Mutating a nanobody against an FkbM methyltransferase domain protein

The target, a methyltransferase FkbM domain-containing protein from Alphaproteobacteria: MQGRYEEIIALGGVPVVVDAGANIGAATIWFKQQYPKAAVVAVEPDPGNAEVLRMNVANLADIYVLEAAIGSENGFVSLISEGLGWAVQTERATSGIPIVTIDDAVGKVPNGVPFIAKIDIEGFERDLFSANTDWIDSMAAVIIEPHDWMLQGQYTSVPFQRAMGLRDFEMLHIGENIFYIR

The starting nanobody (VHH), 125 residues long: QVQLVESGGGSVQAGGSLRLSCAASGTPLRLYPIGWFRQAPGKEREGVAALRVIAPGTYYADSVKGRFTVSLDNAKNTVYLQMNSLKPEDTALYYCAATRSWGSRYLDEDRYQYWGQGTQVTVSA

Predicted starting complex, target first:
């Protein structure tokens, strides 16, 4: 990861971290601390969470907050406030909160180059990894929090397991996250 | 405002060589995937070769592997397509293109947002 970060910078690019499902910004802040010259595109569909996120990152440079869902292709989602308990989930809809792709998120950053994707999107990883997964090949790391434990019977982890299995990454399981690094 | 300008097209006998150039302004090409495409008369446009500098890679259509080489001169902000052992079926209008869309399908024209006007290559039997 450090080598790719330095390579992007040396070539005049801006390393982009996509924080998908940024919630109130904990991971966004952590990435900015680890990679001060990176831009973080924090993507959060819930308006309440996005407002808190903006407040929490207000004093940090190069943070882009998108009130959107991350998905495999553009479209819209509706929020499911209660979901399967206490987490906010999303479902595809004909209108509502916009869906942006990973490429859209990276494209928000002038001279942005993909660096890291952090994925914690409460079951919508099924959509994100179901199609158009070529963005994985540009990432130095993909960090995924699976949600099968709270969404039993929905198999939301299966598409990302298939997509990541087609690529050469080392895998580490630390806490709630699976780290695919190279 | 990204601008791409191709040059170096022309007529050549089968077995000959040409080098196409794609000069860019408005952005450093080293930051983006760059592709070469071609469209023969009556055919759909197809990907020929592509280059990525960051996390480096080169990509070639099967029909041109071993004959064509894509490269970048960073100082001149110019991408080249060296075409050797040319065949009549290589006759086409050749385009260079750049994308902000990252991923593996670099020979798929749907991935590209910035296009040049094209330069004609004609290969005689």

The site on the target had a largely nonpolar side and an acidic side. The first was formed by helical Ile8 and Leu11, loop residues Gly12, Gly13 and Asn111, and a strand bearing Val113 and Pro114. The second comprised helical Asp103, Asp134 and Asp137, with Trp135 and Ser138 nearby. Residues are numbered sequentially along each chain, without an antibody numbering scheme.

At the start, the nanobody's Arg30 and Leu31 (CDR1) and Ile54 (CDR2) gathered around target Leu11. In CDR3, Trp102 lay against target Val113, Pro114 and Ser138, Ser101 hydrogen-bonded to target Asp103, and Ser104 and Arg105 engaged target Asp134. Each round mutated the current lead, the best design up to that point, and was compared with it. All structures and outcomes here came from computational prediction, and no binding was measured.

1. Leu31His with Arg105His was predicted to diminish binding. The binder's Leu31 had rested on target Leu11, Gly12, Gly13, Asn111 and Val113, while Arg105 had formed a salt bridge with target Asp134. Histidine is more polar than leucine and, unlike arginine, mostly uncharged, so either exchange could have hurt. The variant could not be placed reliably on the target, and the starting design remained the lead.

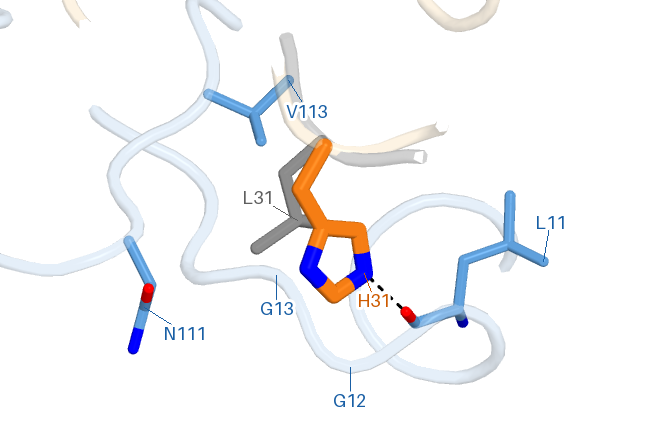
Leu31His beside target Leu11, Gly12, Gly13, Asn111 and Val113, with the old side chain in gray, the new one in orange and target residues in blue. Only one of the repeated predictions is pictured each time, with dashes for its possible hydrogen bonds; only those that persist from model to model count as bonds in the text.

2. Ser104Gly was predicted to boost binding. The serine's hydrogen bond to target Asp134 gave way to a faint contact, and the binder's Arg105 lost its salt bridge to the same aspartate. Meanwhile, Ala55 in CDR2 settled against target Ser138. Glycine allows backbone shapes that other residues resist, which may have let the loops seat better, outweighing the lost polar bonds. This variant became the current lead.

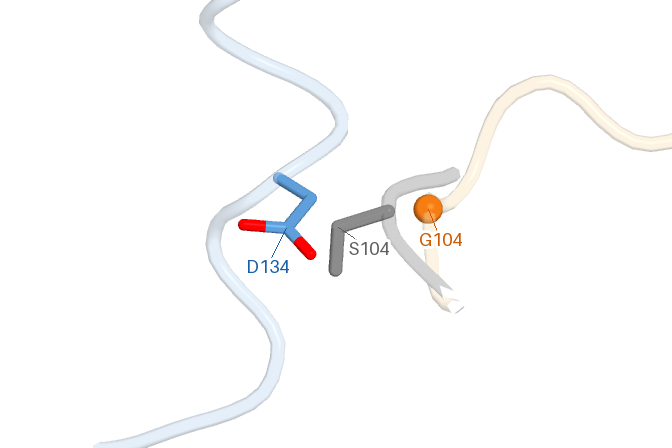
Ser104Gly near target Asp134, with the old binder laid onto the new pose.

3. Arg111Tyr was predicted to diminish binding sharply. The binder's Arg111, in CDR3, had only grazed target Asp103, yet the tyrosine variant had no dependable pose. Opposite charges attract even without close contact, so the arginine probably did more beside this acidic surface than its light touch suggested. It was retained.

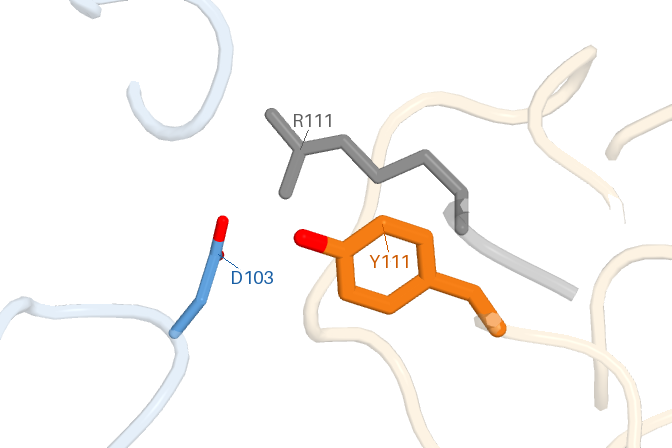
Arg111Tyr near target Asp103.

4. Leu31Phe and Trp102Tyr together brought a large predicted drop in binding. In the lead, Leu31 sat on target Gly12 and Gly13, and Trp102 covered target Val113, Pro114 and Ser138 while its backbone hydrogen-bonded to target Asp103. The variant's placement was too uncertain to read new contacts. A rigid phenyl ring might have fitted poorly against the glycine loop, and tyrosine offers less surface than tryptophan, but their effects could not be separated here. Neither was kept.

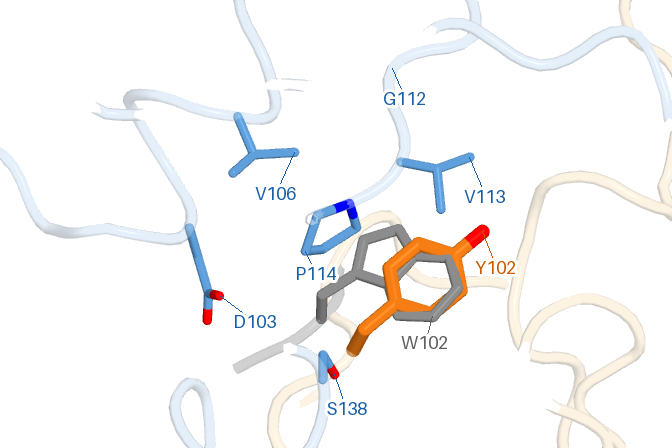
Trp102Tyr among target Asp103, Val113, Pro114 and Ser138.

5. Pairing Tyr32Arg with Glu109Pro was predicted to boost binding. Binder position 32, in CDR1, brushed target Asn111 before and after, and position 109, in CDR3, had no lasting contact either way. The contacts therefore did not explain the gain. A more positive net charge might have suited the acidic site, or proline might have stiffened the loop. Both mutations were carried forward.

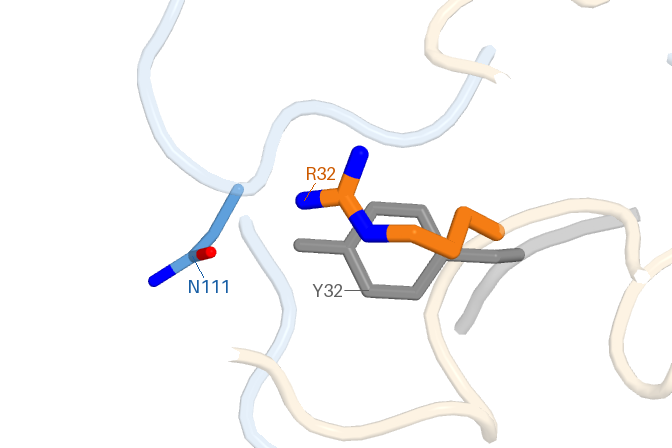
Tyr32Arg beside target Asn111.

6. With Pro56Ala and Trp102Tyr, predicted binding diminished. Binder position 56, in CDR2, stayed clear of the target. Tyr102 still lay on target Val113, Pro114 and Ser138, but its backbone hydrogen bond went to Ser138 instead of Asp103. The binder's Ala55 left target Ser138, while Leu31 reached target Val113, Arg111 met target Asp134, and Arg105 regained its salt bridge there. The added contacts evidently did not compensate, and the lead stood.

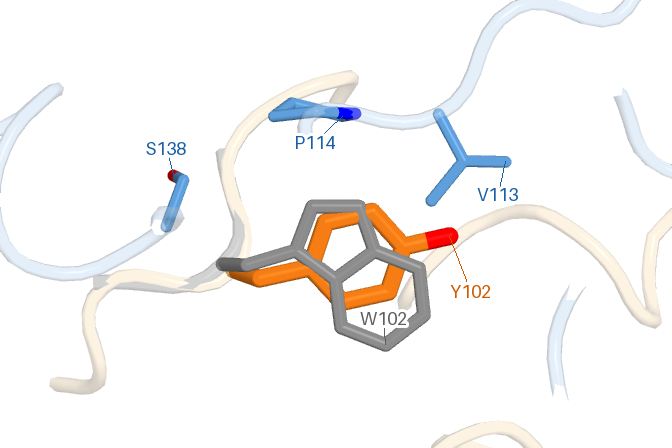
Trp102Tyr against target Val113, Pro114 and Ser138, with the old binder laid onto the new pose.

7. Trp102Tyr alone was predicted to diminish binding. The tyrosine kept the backbone hydrogen bond to target Asp103 and the packing against Val113 and Pro114, but no longer reached Ser138. The binder's Leu31 also lost contact with target Asn111. Since tyrosine had touched Ser138 in round 6 and still fared worse, that contact was unlikely to be the whole explanation. More plausibly, tryptophan's broad double ring filled this surface better, and it stayed.

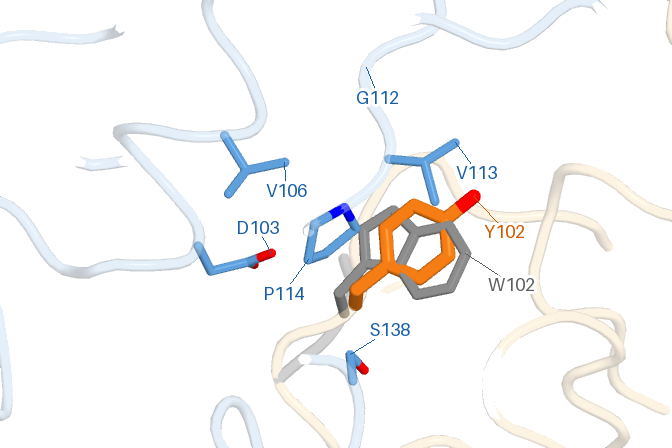
Trp102Tyr with target Asp103, Val106, Gly112, Val113, Pro114 and Ser138.

8. Combining Trp102Tyr with Gly103Lys was predicted to diminish binding severely. The binder's Gly103 had lain lightly against target Asp103, Asp134 and Trp135, and the double mutant had no credible pose. The loss exceeded that from Trp102Tyr alone on the same lead, which implicated the lysine. Although its charge complemented the aspartates, the loop probably lacked room for it or needed glycine's flexibility. The pair was dropped.

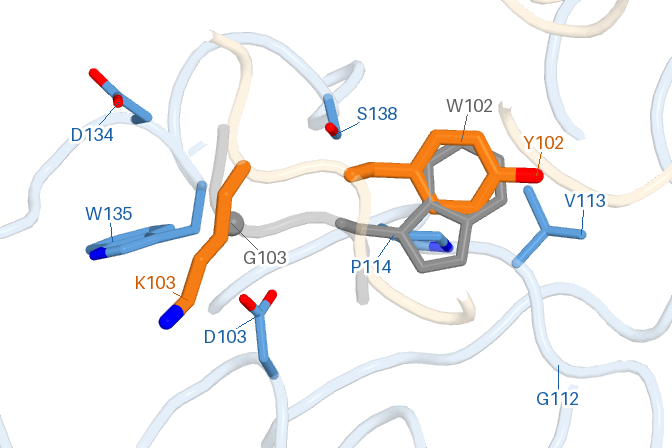
Trp102Tyr and Gly103Lys near target Asp103, Val113, Pro114, Asp134, Trp135 and Ser138.

9. Ile54Trp with Ser101Glu caused a steep fall in predicted binding. Ile54 had nestled among target Ile8, Leu11 and Val113, whereas the bulkier tryptophan kept only Val113. Glu101 replaced a hydrogen bond to target Asp103 with a close approach of like charges. The binder's Trp102 lost its hold on target Asp103 and Ser138, and Ala55 moved from target Ser138 to a backbone hydrogen bond with Glu7. Poor fit and repulsion were both plausible causes, and the lead was unchanged.

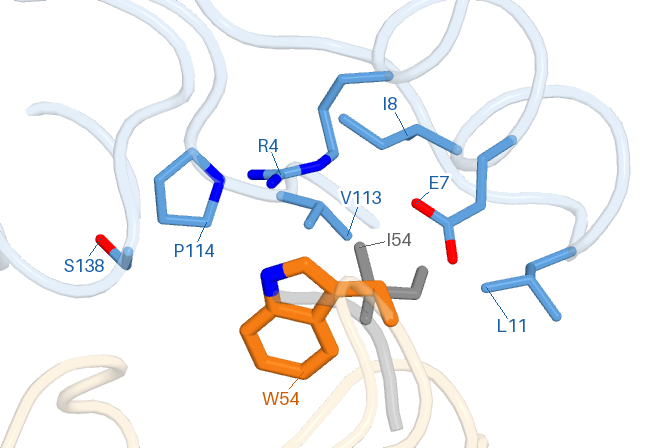
Ile54Trp among target Glu7, Ile8, Leu11, Val113 and Ser138.

10. Ser101Thr plus Gly104Leu was predicted to diminish binding greatly. Despite keeping a hydroxyl, Thr101 hardly touched target Asp103, and Leu104 skimmed target Asp137 rather than Asp134. The binder's Arg105 recovered its salt bridge to target Asp134, but Trp102 lost its backbone hydrogen bond to target Asp103 and Ala55 left target Ser138. Restoring a side chain at 104 may have undone the seating gained in round 2, though threonine could have contributed. Both were discarded.

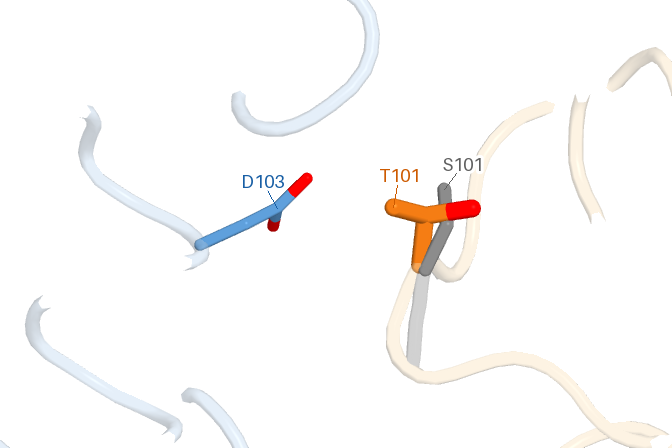
Ser101Thr beside target Asp103, with the old binder laid onto the new pose.

11. Predicted binding diminished with Ser101Asn and Gln113Asp. Asn101 made only glancing contact with target Asp103, although the backbone of the binder's Gly103 gained a hydrogen bond to it. Binder position 113, in CDR3, had no steady contact in either form. The looser contact at 101 or the extra negative charge near an acidic site could have been responsible. The current lead was kept.

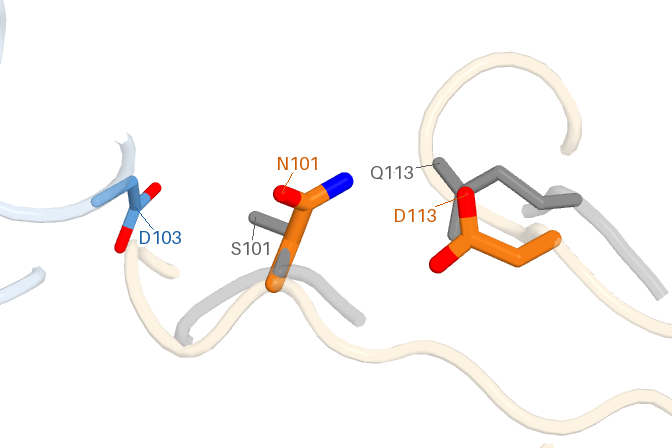
Ser101Asn and Gln113Asp, shown with target Asp103.

12. Leu31Met and Arg52Phe were together predicted to diminish binding markedly. Leu31 had fitted against target Leu11, Gly12, Gly13 and Asn111, and Arg52, in CDR2, had just reached target Asp137. No trustworthy pose emerged for the variant. Methionine is greasy but lacks leucine's branched shape, and phenylalanine removed a positive charge near an aspartate. Either could have mattered, and neither was adopted.

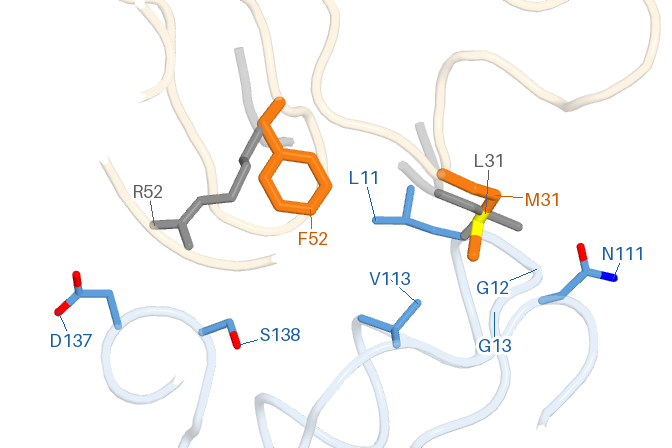
Leu31Met and Arg52Phe with target Leu11, Gly12, Gly13, Asn111 and Asp137.

13. For Gly103Ile with Gly104Met, the prediction was much diminished binding. Of the target residues that the binder's Gly103 had brushed, Ile103 touched only Asp103, and lightly. Met104 rested on target Asp103 and Trp135 and made a backbone hydrogen bond to the aspartate. These new contacts did not account for the loss, which may instead have reflected strain in a loop deprived of its glycines. The glycines stayed.

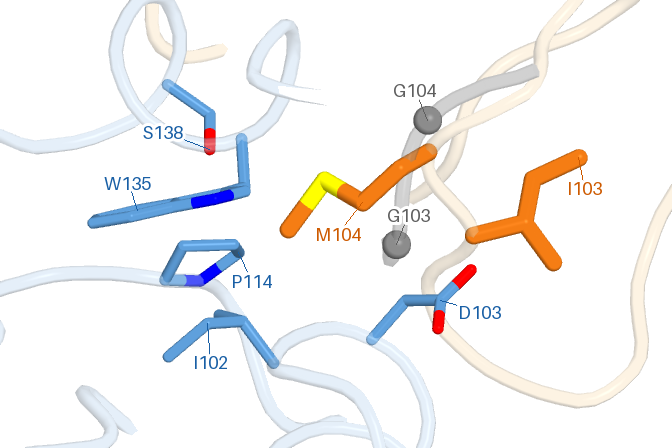
Gly103Ile and Gly104Met near target Asp103 and Trp135, with the old binder laid onto the new pose.

14. Leu31Gly with Ser101Ala was predicted to diminish binding heavily. Glycine removed the side chain that had covered target Leu11, Gly12, Gly13 and Asn111, and alanine removed the hydroxyl that had bonded to target Asp103. The variant found no convincing position, perhaps because both sides of the interface were stripped at once. The lead did not change.

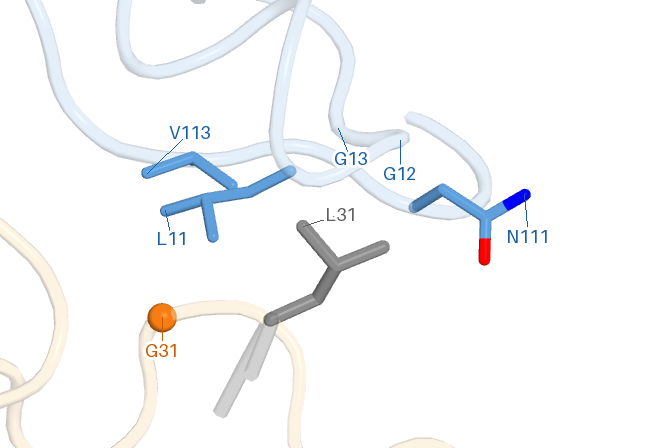
Leu31Gly beside target Leu11, Gly12, Gly13, Asn111 and Val113.

15. Arg100Gln with Ser101Phe was predicted to boost binding. Arg100 had made slight contact with target Asp103, and Gln100 made none that lasted. Phe101 leaned against that aspartate in place of the serine's hydrogen bond, while the backbone of the binder's Gly103 gained a bond to it. The same backbone bond had appeared in round 11 without a benefit, so the ring's packing or the change at 100 probably mattered too. The serine's hydroxyl had proved dispensable in this setting, and the pair entered the lead.

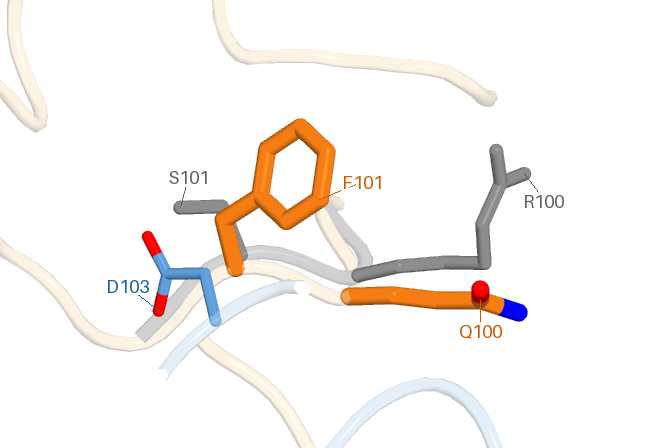
Ser101Phe and Arg100Gln near target Asp103.

16. Pro56Ala with Gln100Arg was predicted to diminish binding substantially. Binder position 56 again stayed off the target, and the restored Arg100 merely grazed target Gly107, so the contacts offered little explanation. Arginine may have been unsuitable beside Phe101, or losing proline may have loosened CDR2. Neither mutation was kept.

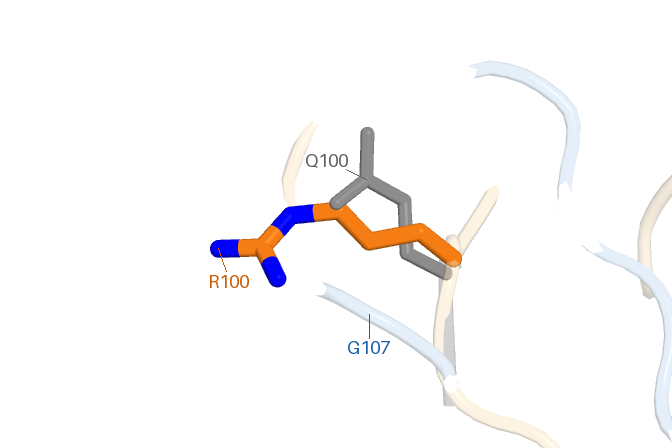
Gln100Arg near target Gly107.

The best design was the lead from round 15, carrying Tyr32Arg, Arg100Gln, Ser101Phe, Ser104Gly and Glu109Pro. It was predicted to bind far better than the starting nanobody, with a confidently modelled interface.

Its sequence: QVQLVESGGGSVQAGGSLRLSCAASGTPLRLRPIGWFRQAPGKEREGVAALRVIAPGTYYADSVKGRFTVSLDNAKNTVYLQMNSLKPEDTALYYCAATQFWGGRYLDPDRYQYWGQGTQVTVSA

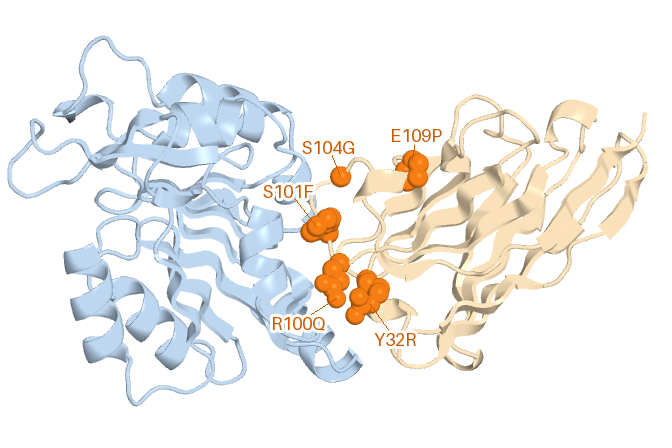
The final complex, with the target in pale blue, the binder in pale orange and the side chains that differ from the start as orange spheres.

On the nonpolar side of this target, the predictions favored branched aliphatic side chains: binder Leu31 against target Leu11, Gly12 and Gly13, and Ile54 among target Ile8, Leu11 and Val113. Binder Arg30, which was never varied, lay on target Leu11 and hydrogen-bonded to its backbone. Trp102 supplied a large ring over target Val113, Pro114 and Ser138, with the small Ala55 also touching Ser138. On the acidic side, they favored surrounding target Asp103 with the ring of binder Phe101, backbone hydrogen bonds from Trp102 and Gly103, and a salt bridge from Arg111. Glycine was preferred at binder positions 103 and 104, even at the cost of bonds to target Asp134.

The clearest changes to avoid, each tested alone, were tyrosine at binder positions 102 and 111. Paired mutations also argued, less directly, against replacing Leu31, enlarging Ile54, adding bulk at 103 or 104, and placing an acid at 101 beside target Asp103. Gln100, Arg32 and Pro109 arrived in favored pairs but made little or no contact, so their individual contributions remained uncertain.